# Fitting a Minibinder to Methylthioribulose 1-Phosphate Dehydratase

A phenylalanine, one helical turn from a proline, marked the chosen site on methylthioribulose 1-phosphate dehydratase from Spirochaetia. Around this nonpolar pair lay arginine-bearing loops and a helix with acidic side chains.

Target sequence: MEENEQSEQALREQVCEMCRDFYKLGWVSGTGGGISIRSGDRVYMAPSGVEKEKIQPDDIFVLDRRGTVLETARGGQRLTECAPLFFSAFELRDAGAVLHSHSSHVVLATMLATRLEGFISVLEFRELEMLKGIQGHGYHDTFRLPVIDNTARESELTDSLRVAIERFPESPAVAVRNHGIYIWGPTTSKAKTQAECIDYLCEIKLRMHQLGIPDPADRVAGP

Starting binder, 93 residues: GLARERARLVANLKEVRRRGDHALHRALREAFRAFAREQGLQFDGLEDGDGEDDDDFAVSYAIMYLRRVPLDSPDFRALARALRAFFREHGLQ

Co-folded model of the target and the binder:
Amino acid sequence: MEENEQSEQALREQVCEMCRDFYKLGWVSGTGGGISIRSGDRVYMAPSGVEKEKIQPDDIFVLDRRGTVLETARGGQRLTECAPLFFSAFELRDAGAVLHSHSSHVVLATMLATRLEGFISVLEFRELEMLKGIQGHGYHDTFRLPVIDNTARESELTDSLRVAIERFPESPAVAVRNHGIYIWGPTTSKAKTQAECIDYLCEIKLRMHQLGIPDPADRVAGP
Amino acid sequence: GLARERARLVANLKEVRRRGDHALHRALREAFRAFAREQGLQFDGLEDGDGEDDDDFAVSYAIMYLRRVPLDSPDFRALARALRAFFREHGLQ
Repeated sequence: MEENEQSEQALREQVCEMCRDFYKLGWVSGTGGGISIRSGDRVYMAPSGVEKEKIQPDDIFVLDRRGTVLETARGGQRLTECAPLFFSAFELRDAGAVLHSHSSHVVLATMLATRLEGFISVLEFRELEMLKGIQGHGYHDTFRLPVIDNTARESELTDSLRVAIERFPESPAVAVRNHGIYIWGPTTSKAKTQAECIDYLCEIKLRMHQLGIPDPADRVAGP
Repeated sequence: GLARERARLVANLKEVRRRGDHALHRALREAFRAFAREQGLQFDGLEDGDGEDDDDFAVSYAIMYLRRVPLDSPDFRALARALRAFFREHGLQ
């Protein structure tokens, strides 16, 4: 999707549509989750405290590249605490969209992650067709999804998230243990596709674990 | 240089956040608001709440903004001045 051809109204509506899609998928409940789209020097962001299935274009925050609020939501709603995390992905990965999901598949999968060092754990995925939906990956590649420790406040994740983004340049996502996941992509469409693919991969890993099916990611990688 | 100064200011803001002192967070929010007014900057979504959660978030927002403001801008110089004064007043540097 080409940024320079989209109107502000279309961008606001894209955020709203994504929020409704996340609600339908069960990836947001209550006030959890978040959606952010960048176009040019503007960022369009869903507010805190709004039922995601009822969100309207006038509810969308508009920020500049520095994070200055240019337009607030009409109802006196607050900027999402996810904002520093969204801006981290925009900065470090030059993303066009950053999404935050509370999918139960991801949350449960983070509990299976193997501690790598400090606050970082890893989930690995191999030999699943859906890997082809993750940029730069095919069926025979190993996708390594970093999982960082959760914090009391969302914005306190920022430093750990930034470290994980830099440490795992081949991942379009960072999961948060017992919490959810941040996913990005060069466009809204690609970010959404990668979120769907990662959610599927997490669900399959969970089901393999539940059923006692050997997980290809648990085999020792050979030359 | 200016990049090193930004890093020190960010580190001090992280220490403010780590302390979890809501009154200190409110004081920082007020200092940031004063900076914004002086520079003609809008932070309407940040200014609306009166709760401790709003004060705590303001610290993370200030860190985000400080990381992204251009180092050669009047806004960086004004913010750096405001934050240095705030840190001196509260014994943080």

The binder faced the site with its third helix, the preceding loop and part of its first helix. Each mutant carried one or two swaps and was compared with the incumbent, the best design up to that point. All structures and outcomes here were computed predictions, plausible but unverified by measurement.

## The third helix and its surroundings

Relative to the starting design, Leu41→Phe with Asp54→Tyr seemed to leave predicted complex formation unaffected. The new loop phenylalanine reached target Thr68, while binder position 54 traded a salt bridge with target Arg78 for packing against Arg78 and Glu81. Gain and loss may have cancelled, and neither swap was kept.

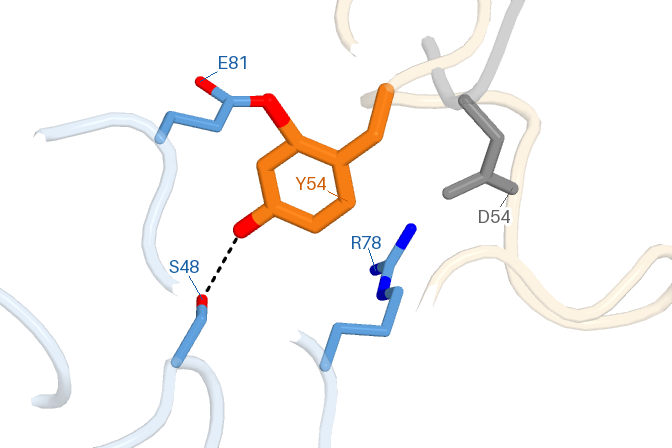
Asp54→Tyr, with the old side chain gray, the new one orange, and target Ser48, Arg78 and Glu81 blue. Each close-up shows one of several predicted models, with close polar atoms joined by dashes; the text follows the consensus of the predictions, so the two can differ.

The affinity of the Phe57→Arg, Met64→Val mutant was estimated to be far below the incumbent's. Binder Phe57 had rested on target Glu81, Pro84 and Ser155, and binder Met64 on target Ala83, Pro84 and Phe87. The mutant could not be placed reliably, perhaps because a charge and a shorter side chain covered this surface poorly.

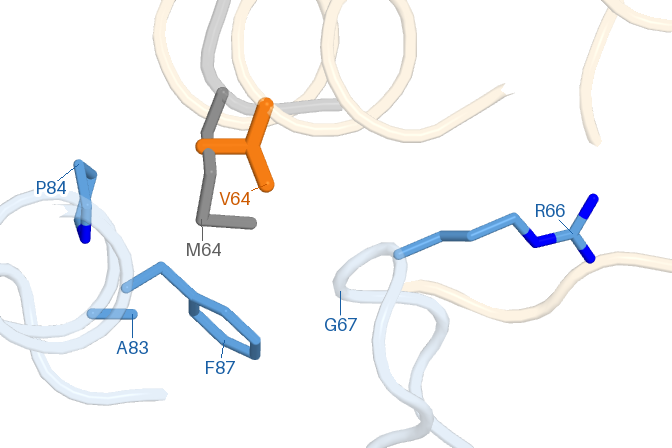
Met64→Val, laid onto the earlier pose near target Ala83, Pro84 and Phe87.

In the modelled complex, the Lys14→Gln mutant bound more favorably and became the incumbent. The first-helix lysine had formed a salt bridge with target Asp159, whereas glutamine hydrogen-bonded to that residue and packed against it. A neutral amide costs less to strip of water, which may have helped.

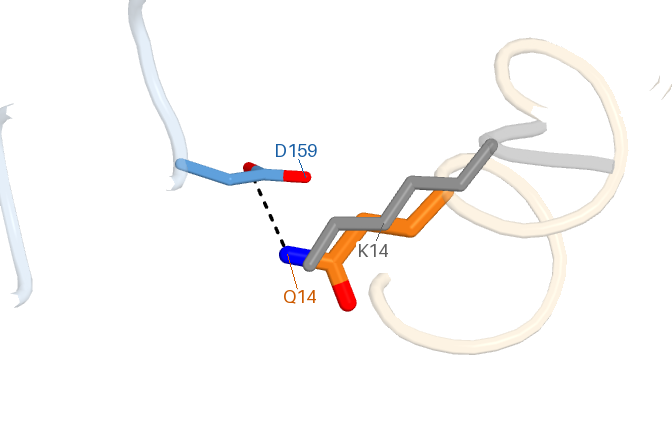
Lys14→Gln beside target Asp159.

For Asp48→Gln with Arg68→Leu, the prediction was strongly favorable, and both were kept. Binder position 48, previously without a steady partner, now lay against target Arg78 and Leu79 and hydrogen-bonded to the latter's backbone. Binder Arg68 had bonded to the backbone of target Arg65 but sat near its positive charge. Leucine gave up that bond and packed against target Arg66, Phe87 and Glu91. Either the new loop contacts or the relief of repulsion could have dominated.

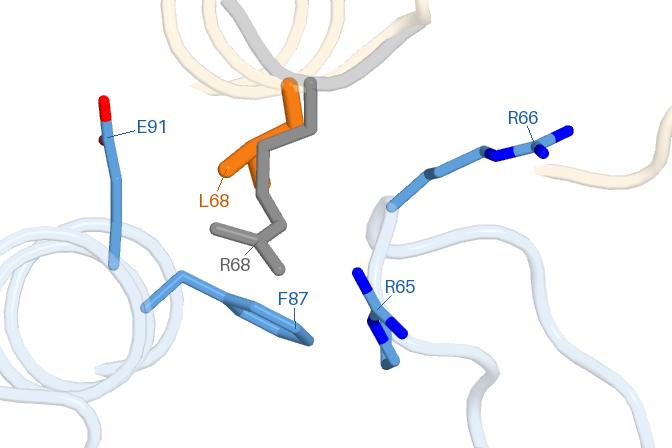
Arg68→Leu among target Arg65, Arg66, Phe87 and Glu91.

## The binder loop and the adjoining helix face

Gly45→Pro was predicted to be neutral for binding and was set aside. The loop glycine had only grazed target Leu79. Proline leaned on target Val69 and Leu79, but neighboring binder Asp44 lost target Phe61, possibly offsetting the gain.

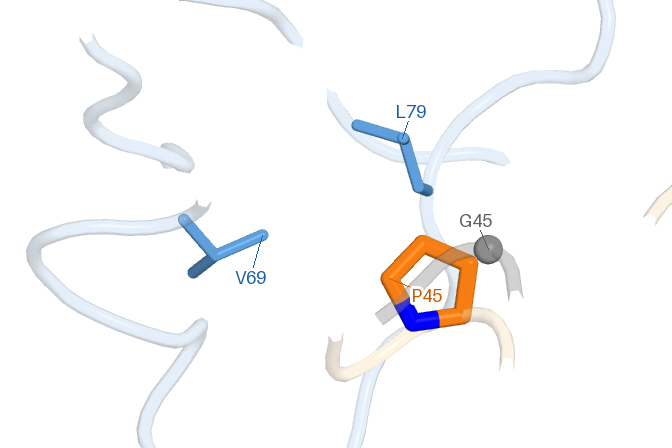
Gly45→Pro beside target Val69 and Leu79.

Engineered into the incumbent, Tyr61→Phe loosened predicted binding. This third-helix ring still touched target Leu79, but without its hydroxyl it could not hydrogen-bond to the backbone of target Gly67. Binder Asp44 also lost target Val69. The hydroxyl probably helped hold the helix against the target's loop.

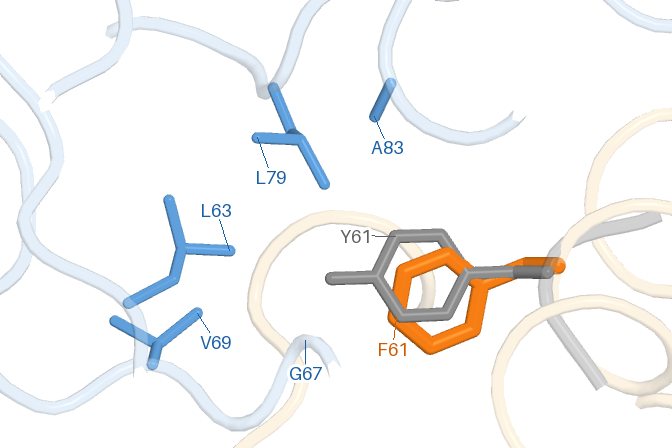
Tyr61→Phe near target Gly67, Val69 and Leu79.

Relative to the incumbent, Asp44→Lys with Leu68→Val seemed in the model to disfavor complex formation greatly. Lysine retained target Val69 and Thr72 but lost Phe61, and the shorter valine retained target Arg66 and Glu91 but lost Phe87. Each surrendered an aromatic partner, so either might have been responsible.

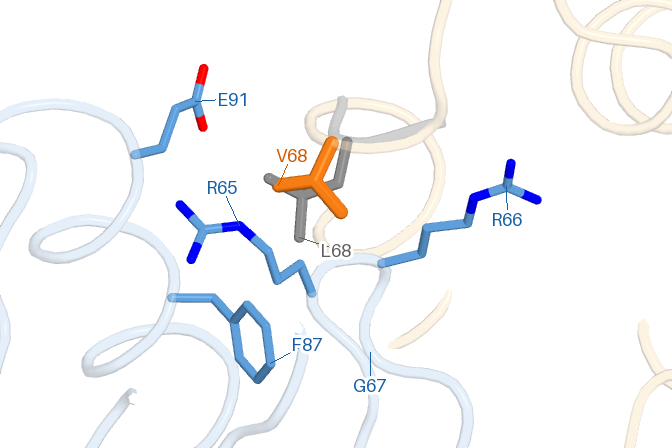
Leu68→Val near target Arg66, Phe87 and Glu91.

The Leu41→Ile mutant's estimated affinity was close to the incumbent's, and leucine stayed. Isoleucine firmed up a glancing contact with target Thr68, while binder Asp44 slipped off target Phe61 and Val69. Packing along the loop had apparently just been redistributed.

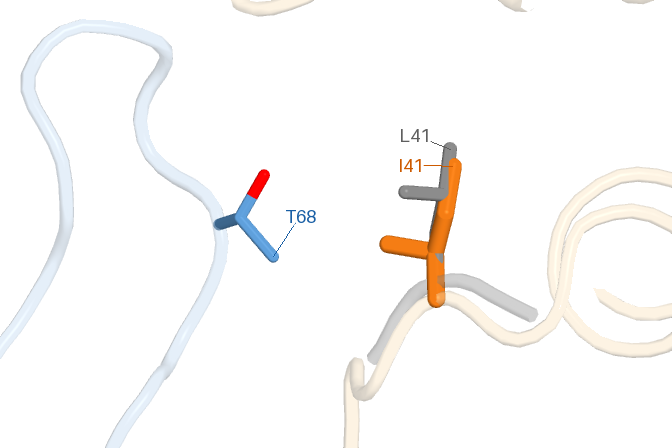
Leu41→Ile beside target Thr68.

In the computed complex, the Phe57→Ser mutant bound far less favorably. Serine removed the ring that had spanned target Glu81, Pro84 and Ser155, and no dependable arrangement of the two proteins emerged. Because this swap stood alone, it suggested that the broad ring served as an anchor.

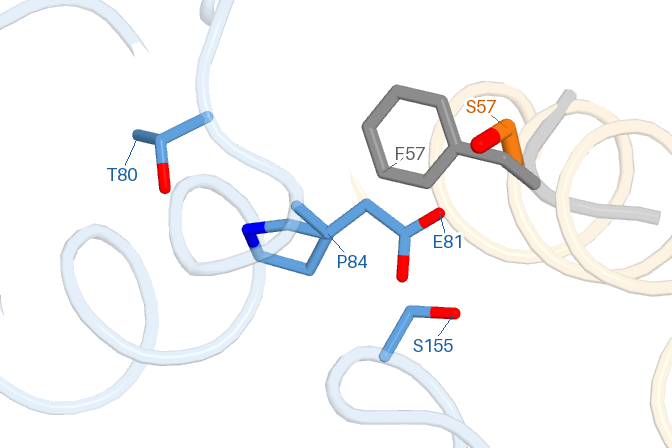
Phe57→Ser, overlaid on the earlier pose near target Thr80, Glu81, Pro84 and Ser155.

For Met64→Ile with Leu68→Phe, the prediction was strongly unfavorable. The two binder residues, a helical turn apart, had shared target Phe87, with methionine also covering Pro84. Branched isoleucine or bulky phenylalanine may have fitted badly despite being hydrophobic, but the mutant's placement was too uncertain to tell.

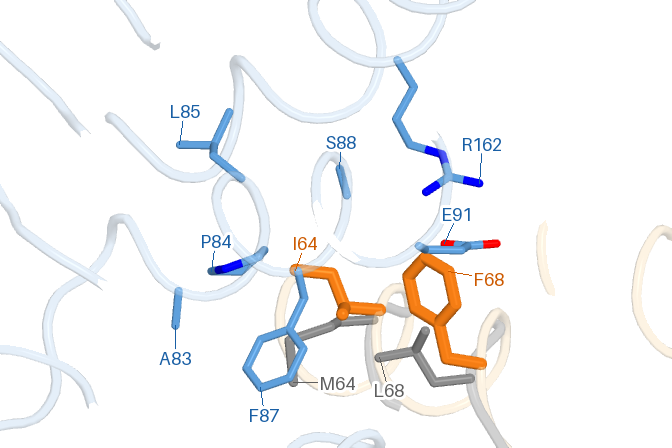
Met64→Ile and Leu68→Phe, superimposed on the earlier pose near target Pro84, Phe87 and Glu91.

## Around target Leu79, Arg153 and Asp159

Asp44→Ala with Asp56→Leu was predicted to benefit binding, and both entered the incumbent. In the loop, alanine kept target Phe61 and exchanged Val69 and Thr72 for Leu79. In the third helix, leucine lost a salt bridge to target Arg153 but still lay against it and reached Glu156. Binder Tyr61 and Tyr65 also gained packing on target Gly67 and Thr68, respectively. Burying less charge may have helped, though neither swap was tested alone.

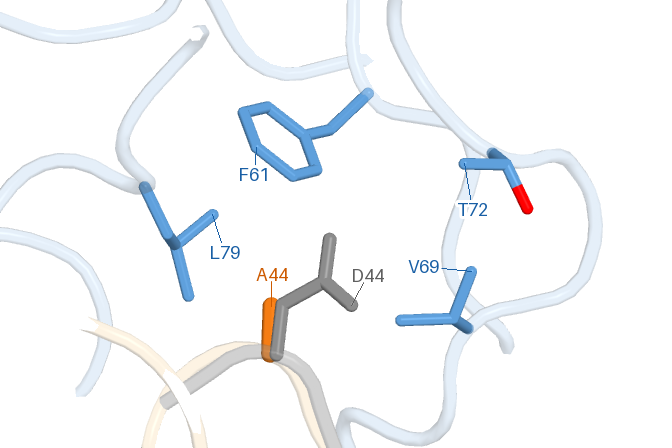
Asp44→Ala among target Phe61, Val69, Thr72 and Leu79.

Engineered into this new incumbent, Gly45→Pro tightened predicted binding and was kept. Proline settled on target Leu79, binder Gln48 gained a backbone hydrogen bond to target Arg78, and binder Phe57 reached target Thr80, although binder Ser60 lost its bond to the backbone of target Ser155. The same swap had been neutral earlier. Proline restricts backbone motion, and the shape it imposed perhaps paid off only with alanine next to it.

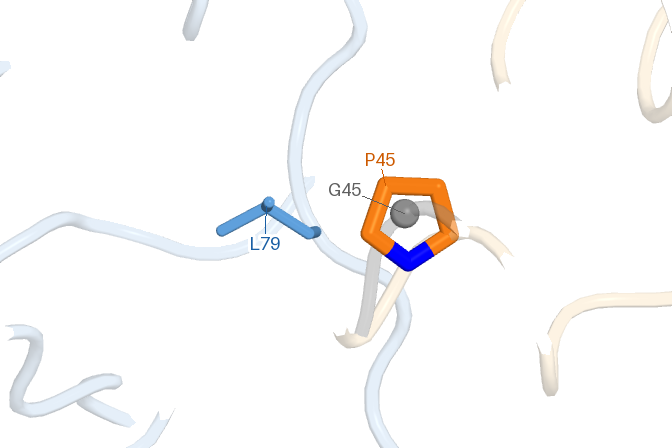
Gly45→Pro beside target Leu79.

Relative to the incumbent, Arg17→Ser seemed to leave modelled complex formation unchanged, and it was not kept. The first helix lost its salt bridge to target Asp159, and binder Ser60 lost a hydrogen bond to target Ser155. These links may have been worth little, since water competes well for accessible polar groups.

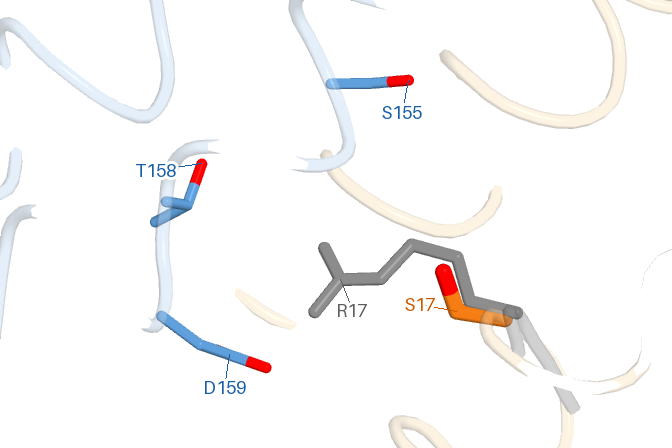
Arg17→Ser near target Ser155, Thr158 and Asp159.

The Arg67→Pro mutant's affinity was estimated to be lower than the incumbent's. Arginine had formed a salt bridge with target Asp159 while lying against the like-charged Arg162; proline merely brushed target Glu91. Binder Ala44, Tyr65 and Leu68 also lost target Phe61, Thr68 and Phe87, respectively. Lacking a backbone amide hydrogen, proline may have distorted the end of the third helix.

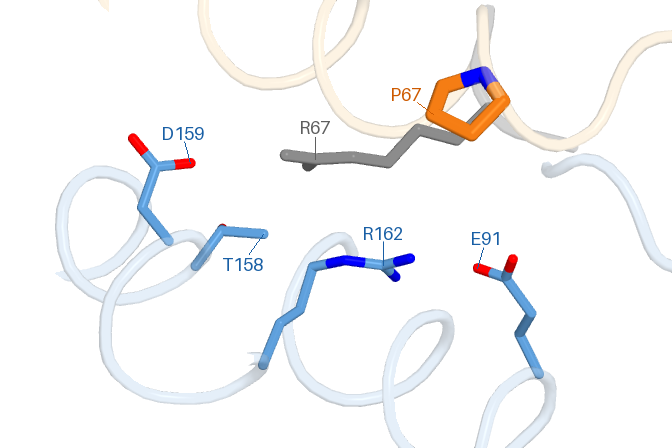
Arg67→Pro near target Glu91, Asp159 and Arg162.

## The target loops bearing Gly67 and Arg78

For Gln48→Tyr with Leu68→Ala, the prediction was unfavorable. Tyrosine kept the bond to the backbone of target Leu79, but lost the packing there and the hydrogen bond to target Arg78. Alanine touched target Arg66 without reaching Phe87 or Glu91. Binder Ala44 and Pro45 lost contacts too, so thinner packing in either region could have explained the decline.

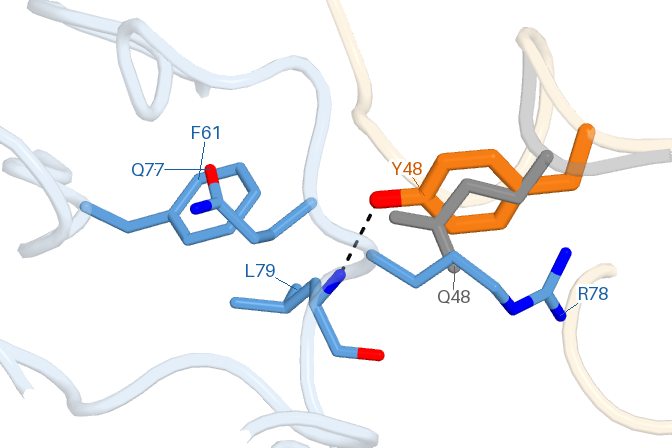
Gln48→Tyr near target Arg78 and Leu79.

Tyr65→Gln was predicted to be highly detrimental to binding. The third-helix tyrosine had lain across target Arg66 and Thr68, whereas glutamine hydrogen-bonded to the target backbone at Arg66 and Gly67. Binder Gln42 lost its backbone pairing and packing with target Val69, and binder Ala44 lost target Phe61. The new bonds apparently could not replace a ring that also helped seat the binder loop.

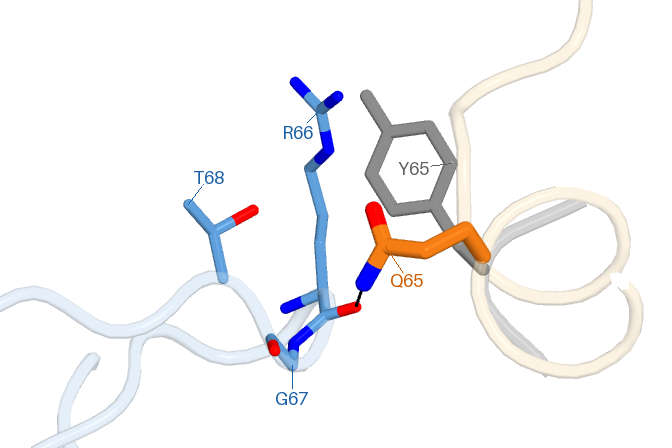
Tyr65→Gln beside target Arg66, Gly67 and Thr68.

Engineered together into the incumbent, Arg17→Tyr and Tyr61→Leu loosened predicted binding. Binder position 17 exchanged its salt bridge with target Asp159 for hydrogen bonds to Ser155 and the Glu156 backbone. Leucine met target Pro84 in place of Gly67 and Leu79, and binder Gln48 lost its hydrogen bonds. The earlier single swaps pointed toward the missing Tyr61 hydroxyl as a cause, without proving it.

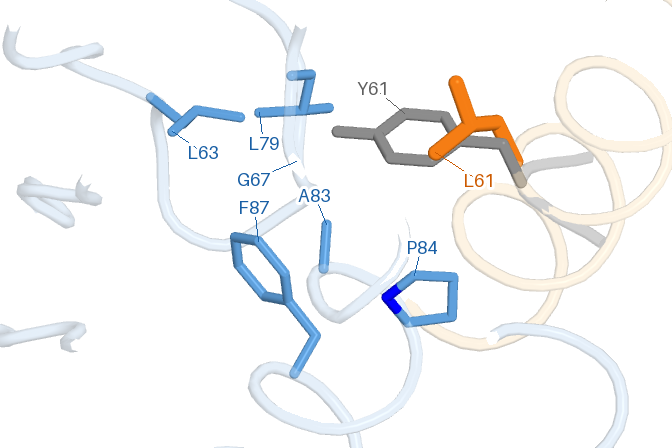
Tyr61→Leu near target Gly67, Leu79 and Pro84.

Relative to the incumbent, Phe43→Leu with Met64→Tyr seemed in the model to disfavor complex formation sharply. Leucine maintained the loop's contact with target Thr68. Tyrosine kept target Pro84 and Phe87 and added packing and hydrogen bonds at Arg66 and Gly67. However, binder Ala44, Gln48 and Tyr61 each lost an interaction. The larger ring may have displaced them, though the contacts did not clearly explain so large a decline.

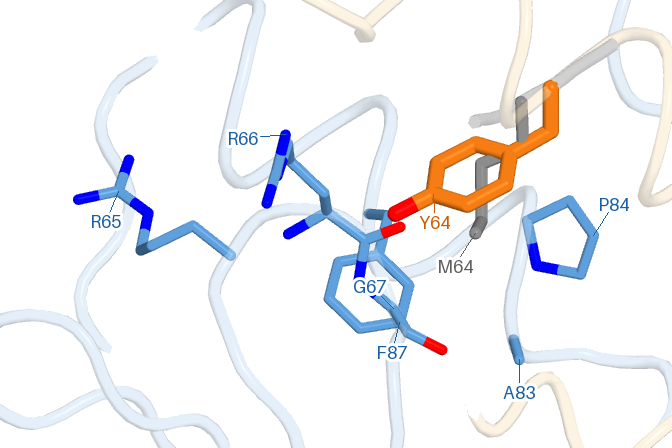
Met64→Tyr among target Arg66, Gly67, Pro84 and Phe87.

## The whole interface

The best design carried Lys14→Gln, Asp44→Ala, Gly45→Pro, Asp48→Gln, Asp56→Leu and Arg68→Leu, and was predicted to bind far better than the start.

Final sequence: GLARERARLVANLQEVRRRGDHALHRALREAFRAFAREQGLQFAPLEQGDGEDDDLFAVSYAIMYLRLVPLDSPDFRALARALRAFFREHGLQ

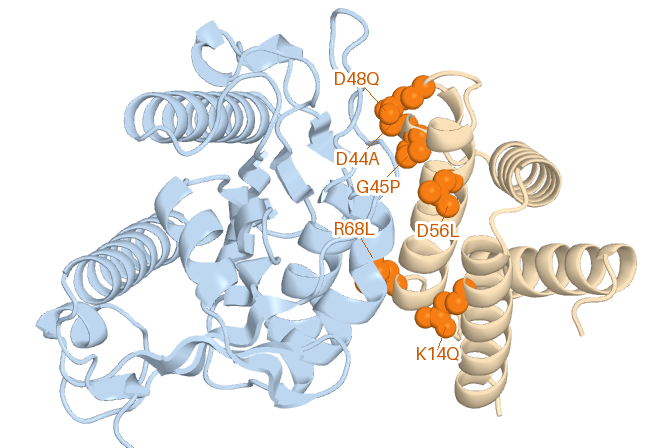
The final complex, with the target pale blue, the binder pale orange and side chains that differ from the start as orange spheres.

The predictions favored a third helix with a closely fitted, largely nonpolar face. Single swaps supported binder Phe57 over target Pro84, binder Tyr61 with its hydroxyl on the target Gly67 backbone, and binder Tyr65 across target Arg66 and Thr68. Near target Asp159, they favored glutamine over lysine at binder position 14 and arginine over proline at 67, while position 17 tolerated serine.

Paired swaps gave less direct support to binder Met64 and Leu68 against target Phe87, and to binder Leu56 against target Arg153. In the binder loop, the favored combination was small Ala44, rigid Pro45 and hydrogen-bonding Gln48, gathered around target Leu79.

The changes to avoid, according to the predictions, were removing the helix's contacting aromatic rings, putting proline near its end, and altering the size or branching of Met64 and Leu68. Added hydrogen bonds did not rescue mutants that disturbed this fit.